Substitutions in a nanobody against a bacterial aspartyl-tRNA synthetase

The site on this bacterial aspartyl-tRNA synthetase posed a problem of mixed chemistry. An acidic helix lay beside a strand with exposed backbone, with nonpolar side chains between them, so a binder had to cover a greasy surface without stranding the carboxylates around it.

Target sequence: MGNRTVYCGLVSKEVLEQTVTLQGWVQKRRDLGGVIFIDLRDREGIVQVVFNPKNSQEAWEIADTCRSEYVLEVTGVVKKT

Starting nanobody: QVQLVESGGGLVQAGGSLRLSCTASGYTGTPRLMAWYRQAPGKERELVAAIASGGMTAYADSVKGRFTISRDNTKNTVSLQMDSLKPEDTAVYYCNARVRRGYGLYSESFWGQGTQVTVSS

Backbone model:
């Protein structure tokens, strides 16, 4: 814990295609066809994190354990939606 | 056959610390996820903390800042450092591992027998 590289609300085009580590709490979690979407919140705002098991099964397993208000640390590549 | 063996439970005064440990044996790969759950009498089993093989973590809100999960992938061991313990942390703590089964995206979940943690006021 403690390896955050950017705040959730500050993820922007300036870090596009870069690997970032985010820390925050789960504001909303949706499972859509086996892909989990989490709105991850910190003091600067919210970013959507997408967990596709085809990209990383172990990351998906973490998302599967989460509920609202859980605290999550994740590392991934910033993509445009 | 995957087996999970917990250790480190016991009785401790409020404000104290304990370190739980759990080793997954009978599995030659790296579990995708290792986690600690807990269950107090009359309550549902709840996640305490989880850690993926790549190091991503999740914590229940009630333990954030007090508990730290870590793992050693070379030994398939997960640990939970529990600091600033409170009486409401009293529960049976269960080790959980999710391991690859077969090909593709399937995971199978395995559980330990549980270890009692009692925090006295």
């Amino acid at each position: 814990m403690g390896n955050r590289t950017v705040y959730c609300g500050l993820v922007s085009k300036e870090v596009l295609e870069q690997t970032v580590t985010l820390q925050g709490w789960v504001q909303k979690r949706r499972d859509l066809g086996g892909v989990i979407f989490i709105d991850l919140r910190d003091r600067e705002g919210i970013v959507q994190v997408v967990f596709n098991p085809k990209n990383s099964q172990e990351a998906w397993e973490i998302a599967d354990t989460c509920r609202s208000e859980y605290v999550l640390e994740v590392t991934g590549v910033v993509k445009k939606t | 056959q995957v087996q999970l063996v917990e250790s480190g439970g016991g009785l401790v005064q409020a404000g104290g610390s304990l370190r739980l440990s759990c080793t997954a044996s009978g599995y030659t790969g790296t579990p995708r996820l290792m986690a600690w759950y807990r269950q107090a009498p009359g309550k549902e089993r709840e996640l305490v903390a989880a850690i993926a093989s790549g190091g991503m973590t999740a914590y229940a809100d009630s333990v954030k800042g007090r508990f730290t999960i870590s793992r050693d992938n070379t030994k398939n061991t997960v640990s939970l450092q529990m600091d600033s313990l409170k009486p409401e942390d009293t529960a049976v703590y269960y080790c959980n591992a999710r391991v690859r089964r077969g090909y593709g995206l399937y995971s199978e979940s395995f559980w330990g027998q549980g270890t009692q943690v009692t925090v006295s006021s």

All structures and binding outcomes here were predictions from a modeled interface, and none was measured. Numbering runs sequentially along each chain rather than by an antibody scheme. Target residues are marked as such, and all others belong to the nanobody.

In the starting model, CDR2 paired with the target strand at V71 and E73, while CDR1 and CDR3 met the target helix between Q57 and D64. Each mutant was made from, and compared with, the best design so far, called the reference.

1. The first substitution was G to A at position 54, where the CDR2 glycine only grazed target E58. Once it was made, the predicted interaction stayed much as in the reference, which was retained. A54 formed a backbone hydrogen bond to target E58, but such a bond needs no side chain, and the methyl group apparently added little.

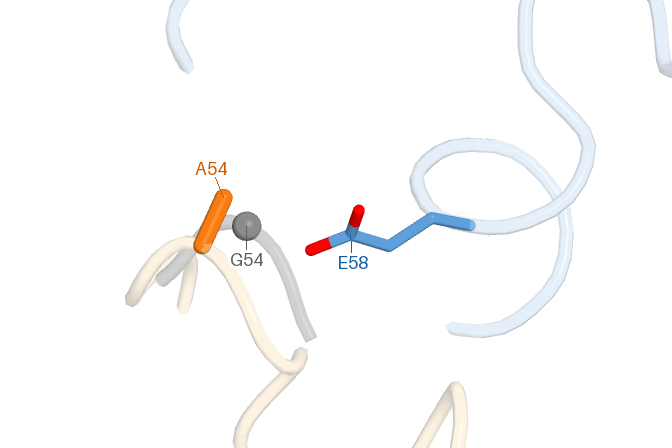
G to A at position 54 near target E58, with the old side chain in gray, the new one in orange and the target in blue. The close-ups each come from a single predicted structure, whose polar contacts are dashed; the discussion ignores those that don't recur across predictions.

2. This mutant combined R to T at position 32 with L to N at position 33, both in CDR1. R32 had rested against target Q57 and E58, and L33 against target E61 and I62. By the model's reckoning it was a far weaker binder, and it was dropped. No reliable bound arrangement emerged. Shorter polar residues probably covered the helix poorly, though either substitution could have been responsible.

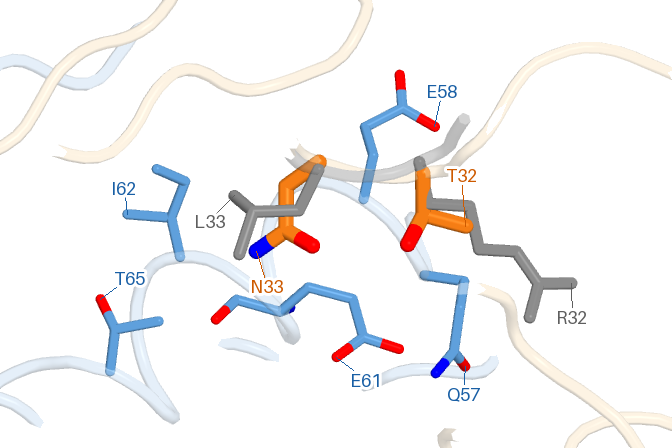
T32 and N33 laid onto the earlier design's pose, with target Q57, E58, E61, I62 and T65.

3. Next came A to S at position 52 and A to V at position 58, in CDR2. A52 had lain against target E58 and I62, while A58 only skimmed target I62, T65, C66, V71 and L72. Toward the target, this mutant was a better predicted binder, and it became the reference. S52 kept the alanine's contacts, V58 settled against target C66 and Y70, and M56 gained contact with target E58. Valine plausibly filled spare room between helix and strand, and serine put a hydroxyl near a carboxylate, but their contributions were not separated.

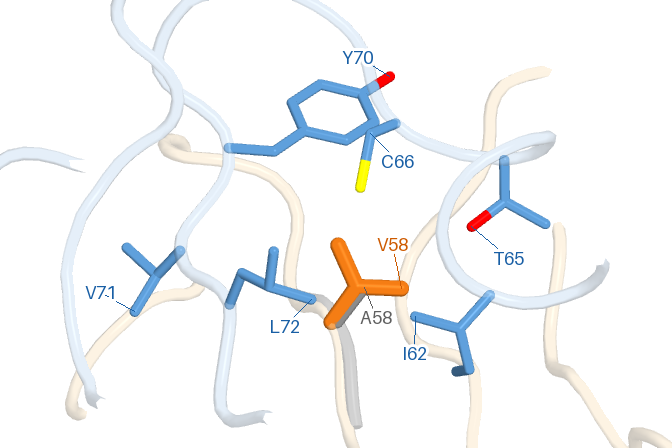
A to V at position 58, among target I62, T65, C66, Y70, V71 and L72.

4. Here T to F at position 57 was examined, at a residue hydrogen-bonded backbone to backbone with target E73. Predicted binding was enhanced, and the mutant became the reference, carrying S52, F57 and V58. The backbone bond survived, and the ring now lay against target E73. A broad side chain probably helped by covering the glutamate's methylene groups and sheltering the strand pairing.

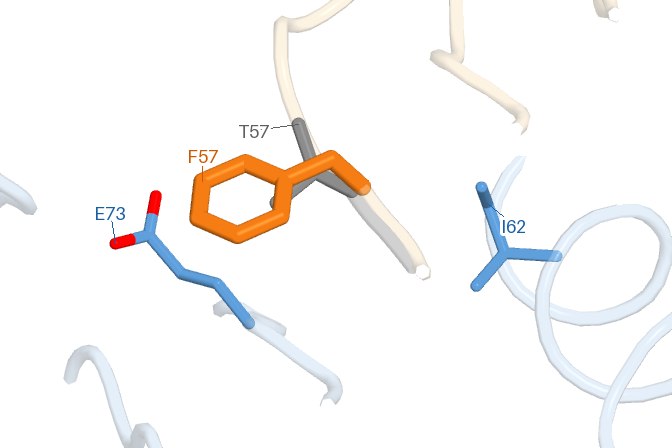
T to F at position 57, with target I62 and E73.

5. M to I at position 56 was paired with S to R at position 107. M56 had nestled against target E58, A59 and V74, and S107 in CDR3 had hydrogen-bonded to target E61. The pair made predicted binding much weaker and was discarded. The model could not place the mutant with confidence. Branched isoleucine may have lacked methionine's reach, or arginine may have been too large for the serine's place, despite its complementary charge.

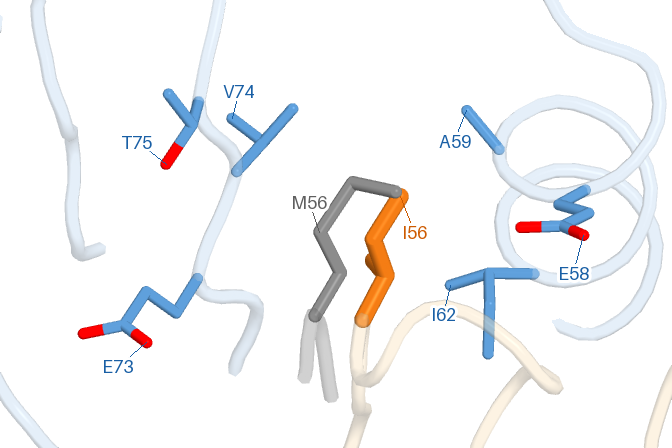
M to I at position 56, with target E58, A59, I62, E73, V74 and T75.

6. The next mutant had F to R at position 57, replacing the ring that lay on target E73. It was a weaker predicted hit than the reference and was not kept. R57 preserved the backbone bond and formed a salt bridge with target E73, but the close packing was gone. An exposed ion pair, competing with water, was probably worth less than the ring's coverage.

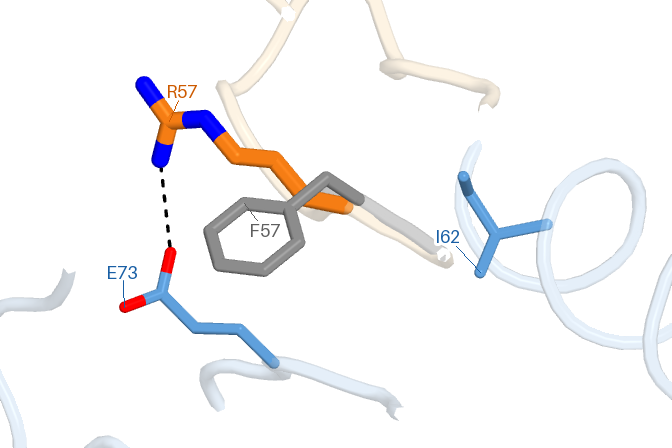
F to R at position 57, with target I62 and E73.

7. Y to W at position 59 came with S to Y at position 107. Y59 had shared a backbone hydrogen bond with target V71, and S107 had bonded to target E61. Once both were made, the modeled interaction was badly undermined, and the reference stood. W59 kept its bond and leaned on target M1 and V71, but Y107 scarcely reached target E61 and D64. Target E61 lost its contact with L33 and its salt bridge to R98, pairing with R32 instead, and D61 left target E69. Bulk at 107 may have disturbed this network, though tryptophan could have contributed.

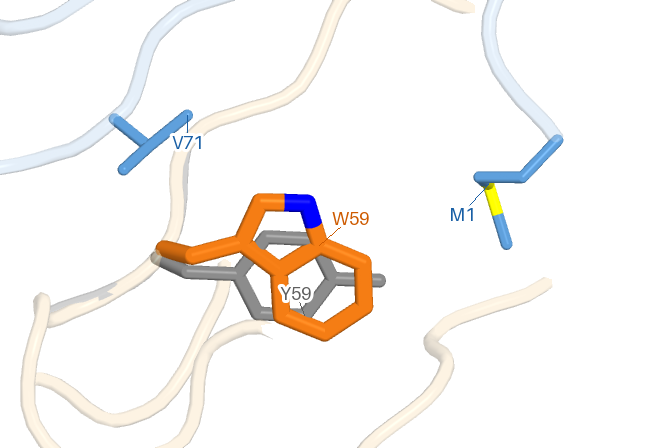
Y to W at position 59, with target M1 and V71.

8. G to S at position 55 altered a CDR2 residue on the fringe of target E58 and E73. By the model's reckoning the mutant bound about as well as the reference, which stayed in place. S55 only brushed target E73, so its hydroxyl apparently found no useful partner.

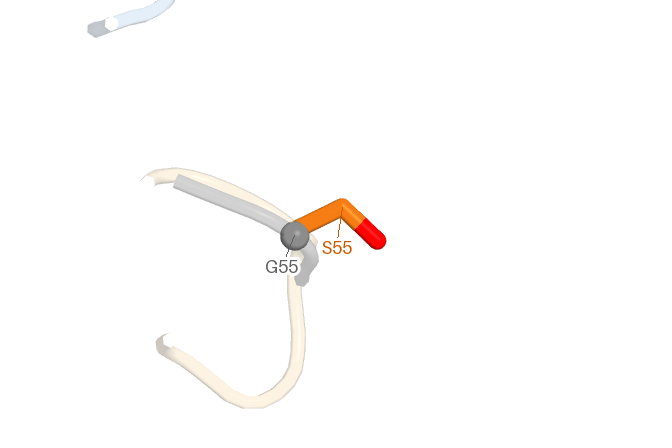
G to S at position 55, with no target residue close enough to be drawn.

9. L to K at position 33 was combined with F to Y at position 57. L33 had covered target E61 and I62, and F57 had rested on target E73. Against the target, this was a much worse predicted binder, and it was set aside. Both residues kept their contacts and added hydrogen bonds, K33 to target T65 and Y57 to target E73, while V58 reached target I62. However, R98 lost its salt bridge to target D64, and L105 lost its hold on target K54 and Q57. A lysine beside nonpolar target I62 may have displaced CDR3, but neither substitution was tested alone.

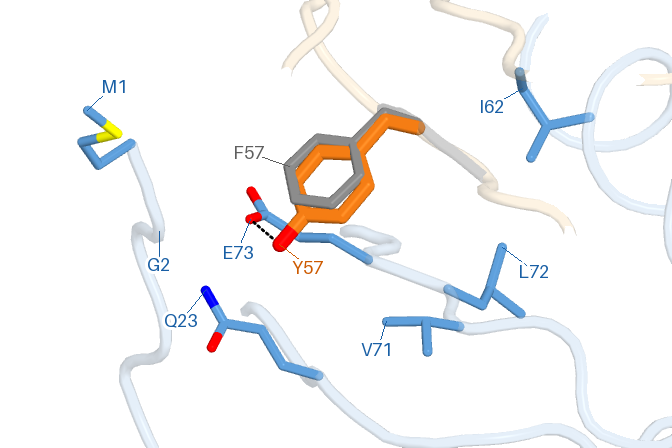
F to Y at position 57, with target M1, G2, Q23, I62, V71, L72 and E73.

10. Here S to N at position 53 was examined, where the CDR2 serine had made only glancing contact with target E58. Predicted binding was essentially unaffected, and the reference was unchanged. N53 sat more closely against that glutamate, but extra contact at this rim evidently counted for little.

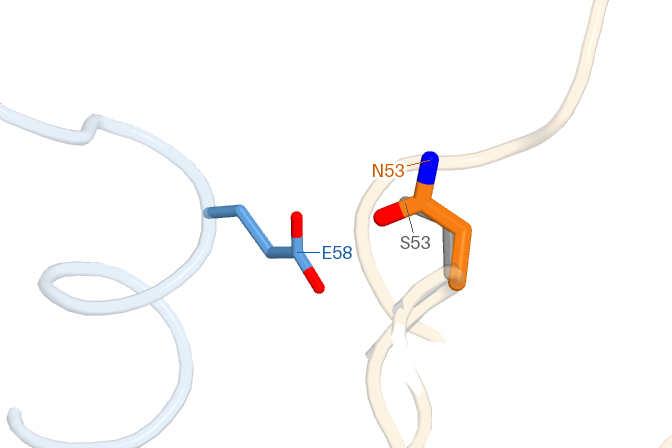
S to N at position 53, beside target E58.

11. F to V at position 57 accompanied V to M at position 58. F57 had lain on target E73, and V58 against target C66 and Y70. Together they made predicted binding far weaker, so neither was kept. V57 retained the backbone bond and met target M1 and E73, while M58 extended to target I62, T65 and L72 as well. R32 gained contact with target E58 and R98 a hydrogen bond to target T65, but M56, A60 and D61 came away from target E58, Y70 and E69, respectively. Methionine may have wedged the surfaces apart, with the missing ring a possible further cost.

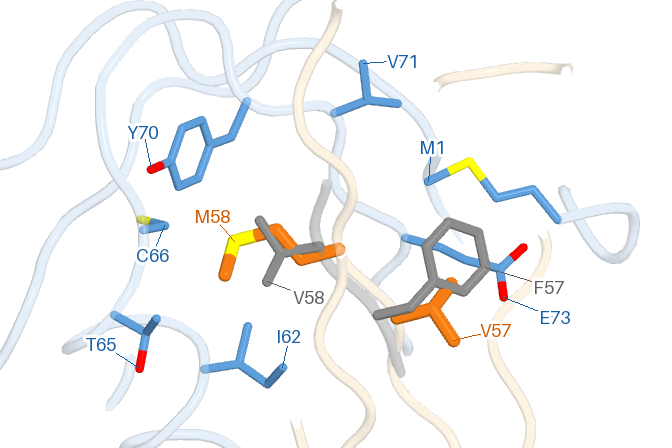
F to V at position 57 and V to M at position 58, with target M1, I62, T65, C66, Y70, V71 and E73.

12. V to L at position 58 enlarged only the residue seated against target C66 and Y70. The mutant was a weaker predicted hit, and valine stayed. L58 additionally reached target T65 and L72, and R98 bonded to target T65, but L105 slipped off target K54. The recess seemed to have limited room, so that touching more of it did not mean fitting it better.

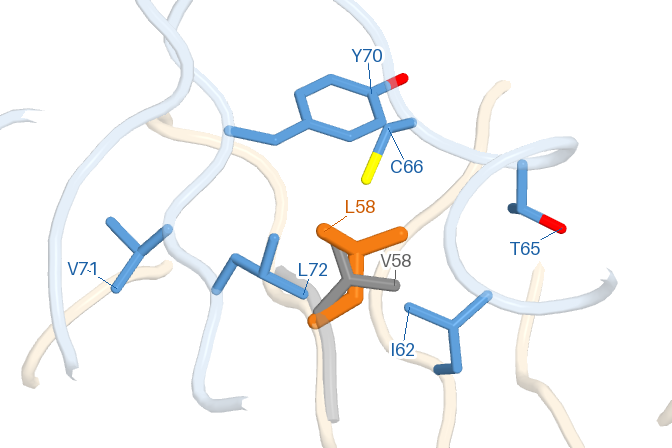
V to L at position 58, among target I62, T65, C66, Y70, V71 and L72.

13. L to F at position 105 changed a CDR3 residue that leaned on target K54 and hydrogen-bonded through the backbone to target Q57. With it made, the computed interaction was roughly preserved, and the reference was retained. F105 spread across target P53, K54 and Q57 without the hydrogen bond, so wider coverage may have offset that loss.

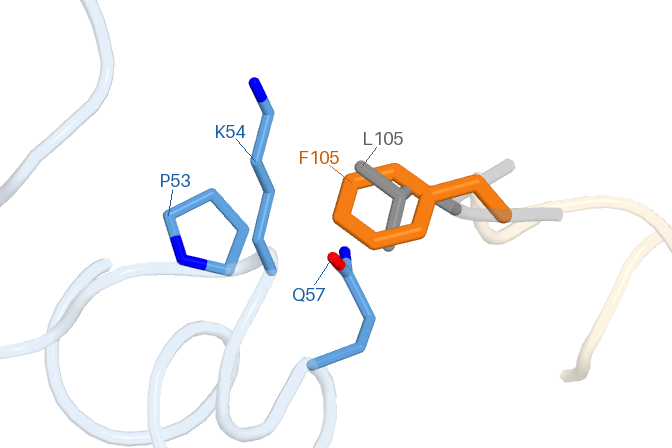
L to F at position 105, with target P53, K54 and Q57.

14. I to M at position 51 was joined by M to Y at position 56. I51 had hardly met target I62, whereas M56 fitted against target E58, A59 and V74. By the model's reckoning the mutant was a far weaker binder, and it was dropped. It had no dependable docking arrangement. A rigid ring may not have fitted where methionine could bend, or the change at 51 may have unsettled CDR2 from within.

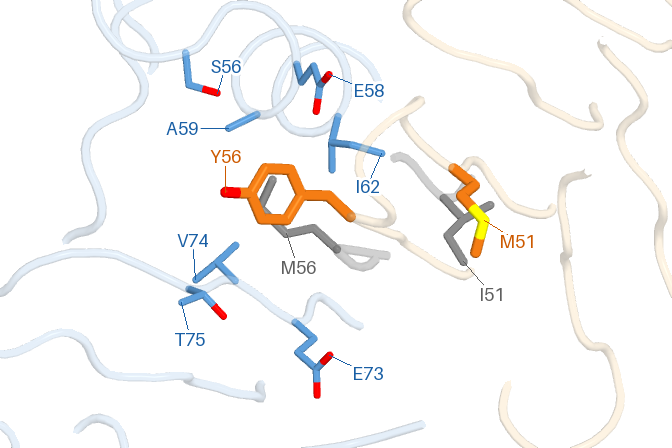
I to M at position 51 and M to Y at position 56, with target S56, E58, A59, I62, E73, V74 and T75.

15. R to E at position 98 reversed the charge of the CDR3 residue that formed salt bridges with target E61 and D64. For this target, the mutant was a far worse predicted binder and was not carried forward. No credible complex was found. With only one substitution, the inference was fairly direct: a carboxylate facing two others replaced attraction with repulsion.

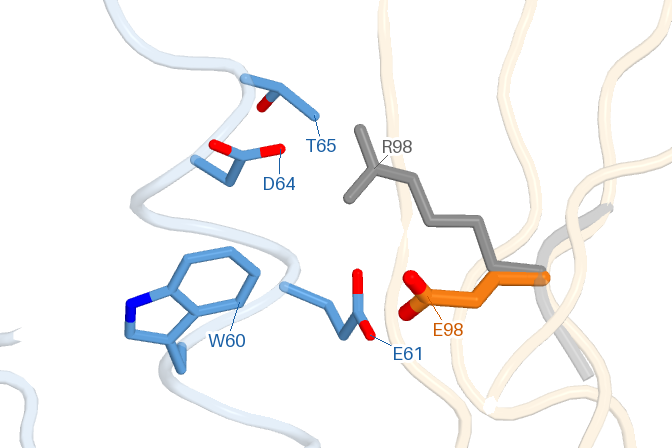
E98 laid onto the earlier design's pose, with target W60, E61, D64 and T65.

16. Here G to W at position 55 and Y to N at position 59 were examined together. G55 had skirted target E58 and E73, and Y59 had paired with the backbone of target V71. Modeled binding was about the same, and the reference stood. W55 stayed at the edge of target E73, and N59 kept the backbone bond. M56 lost contact with target E58, as did S52, which had hydrogen-bonded to it in the reference. Position 55 probably faced solvent and 59 worked mainly through its backbone, though the contacts did not explain why those losses cost so little.

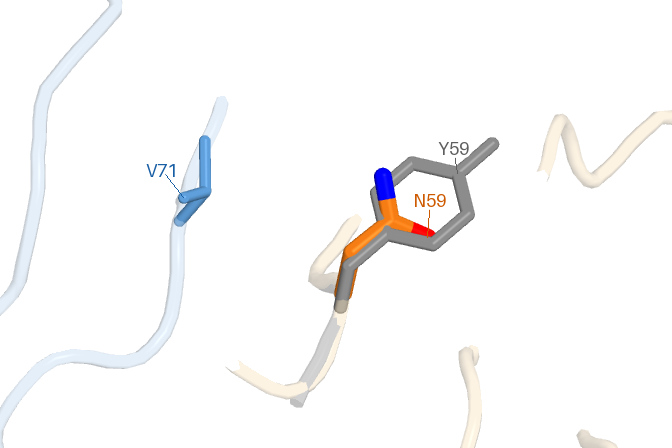
Y to N at position 59, beside target V71.

17. S to I at position 52 came with L to Q at position 105. S52 had hydrogen-bonded to target E58 and touched target I62, while L105 had engaged target K54 and Q57. The substitutions made predicted binding much weaker and were discarded. The binding geometry was left uncertain. Isoleucine may have crowded the helix where alanine and serine had fitted, or glutamine may have been a poor replacement for a nonpolar contact.

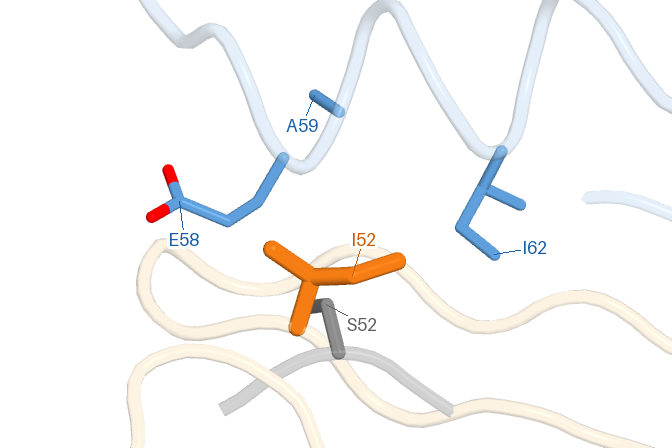
S to I at position 52, with target E58, A59 and I62.

18. S to R at position 53 was paired with F to T at position 57. S53 had lain just within reach of target E58, and F57 against target E73. This mutant was a weaker predicted hit than the reference and was not adopted. R53 made a salt bridge and a backbone hydrogen bond to target E58. T57 kept only its backbone bond, and L105 let go of target K54 and Q57. Since phenylalanine had already outperformed threonine, the new ion pair probably failed to repay the loss of the ring.

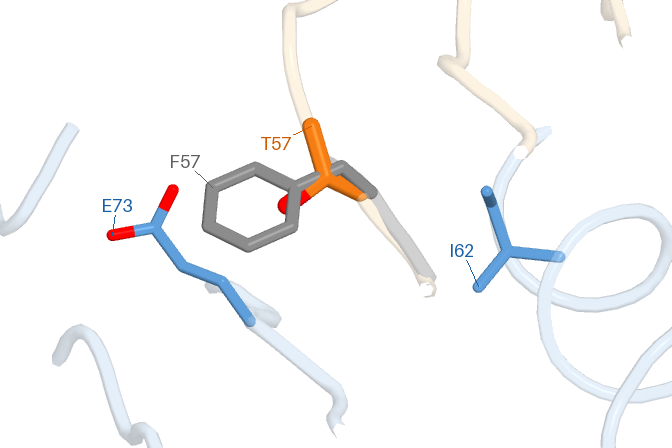
F to T at position 57, with target I62 and E73.

The best design overall was mutant 4, with A to S at position 52, T to F at position 57 and A to V at position 58. Its predicted binding was far better than that of the starting nanobody, although the modeled interface was only moderately confident.

Final sequence: QVQLVESGGGLVQAGGSLRLSCTASGYTGTPRLMAWYRQAPGKERELVAAISSGGMFVYADSVKGRFTISRDNTKNTVSLQMDSLKPEDTAVYYCNARVRRGYGLYSESFWGQGTQVTVSS

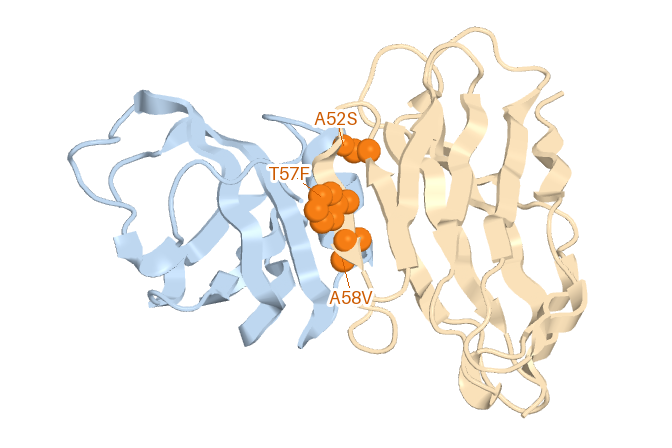
The whole final complex, with the target in pale blue, the nanobody in pale orange and the side chains that differ from the start as orange spheres.

The predictions favored a binder that paired its backbone with target V71 and E73 through positions 59 and 57, with phenylalanine at 57 covering the glutamate and a compact valine at 58 against target C66 and Y70. On the helix, they favored arginine at 98 facing target E61 and D64. Less certainly, because these positions changed only in pairs, they favored leucine at 33, flexible methionine at 56, and small hydroxyl-bearing residues at 52 and 107 for target E58 and E61. Position 105 accepted leucine or phenylalanine, and positions 53 to 55 tolerated change without predicted gain. The models argued against an acid at 98, side chains larger than valine at 58, and giving up close nonpolar fit for exposed salt bridges.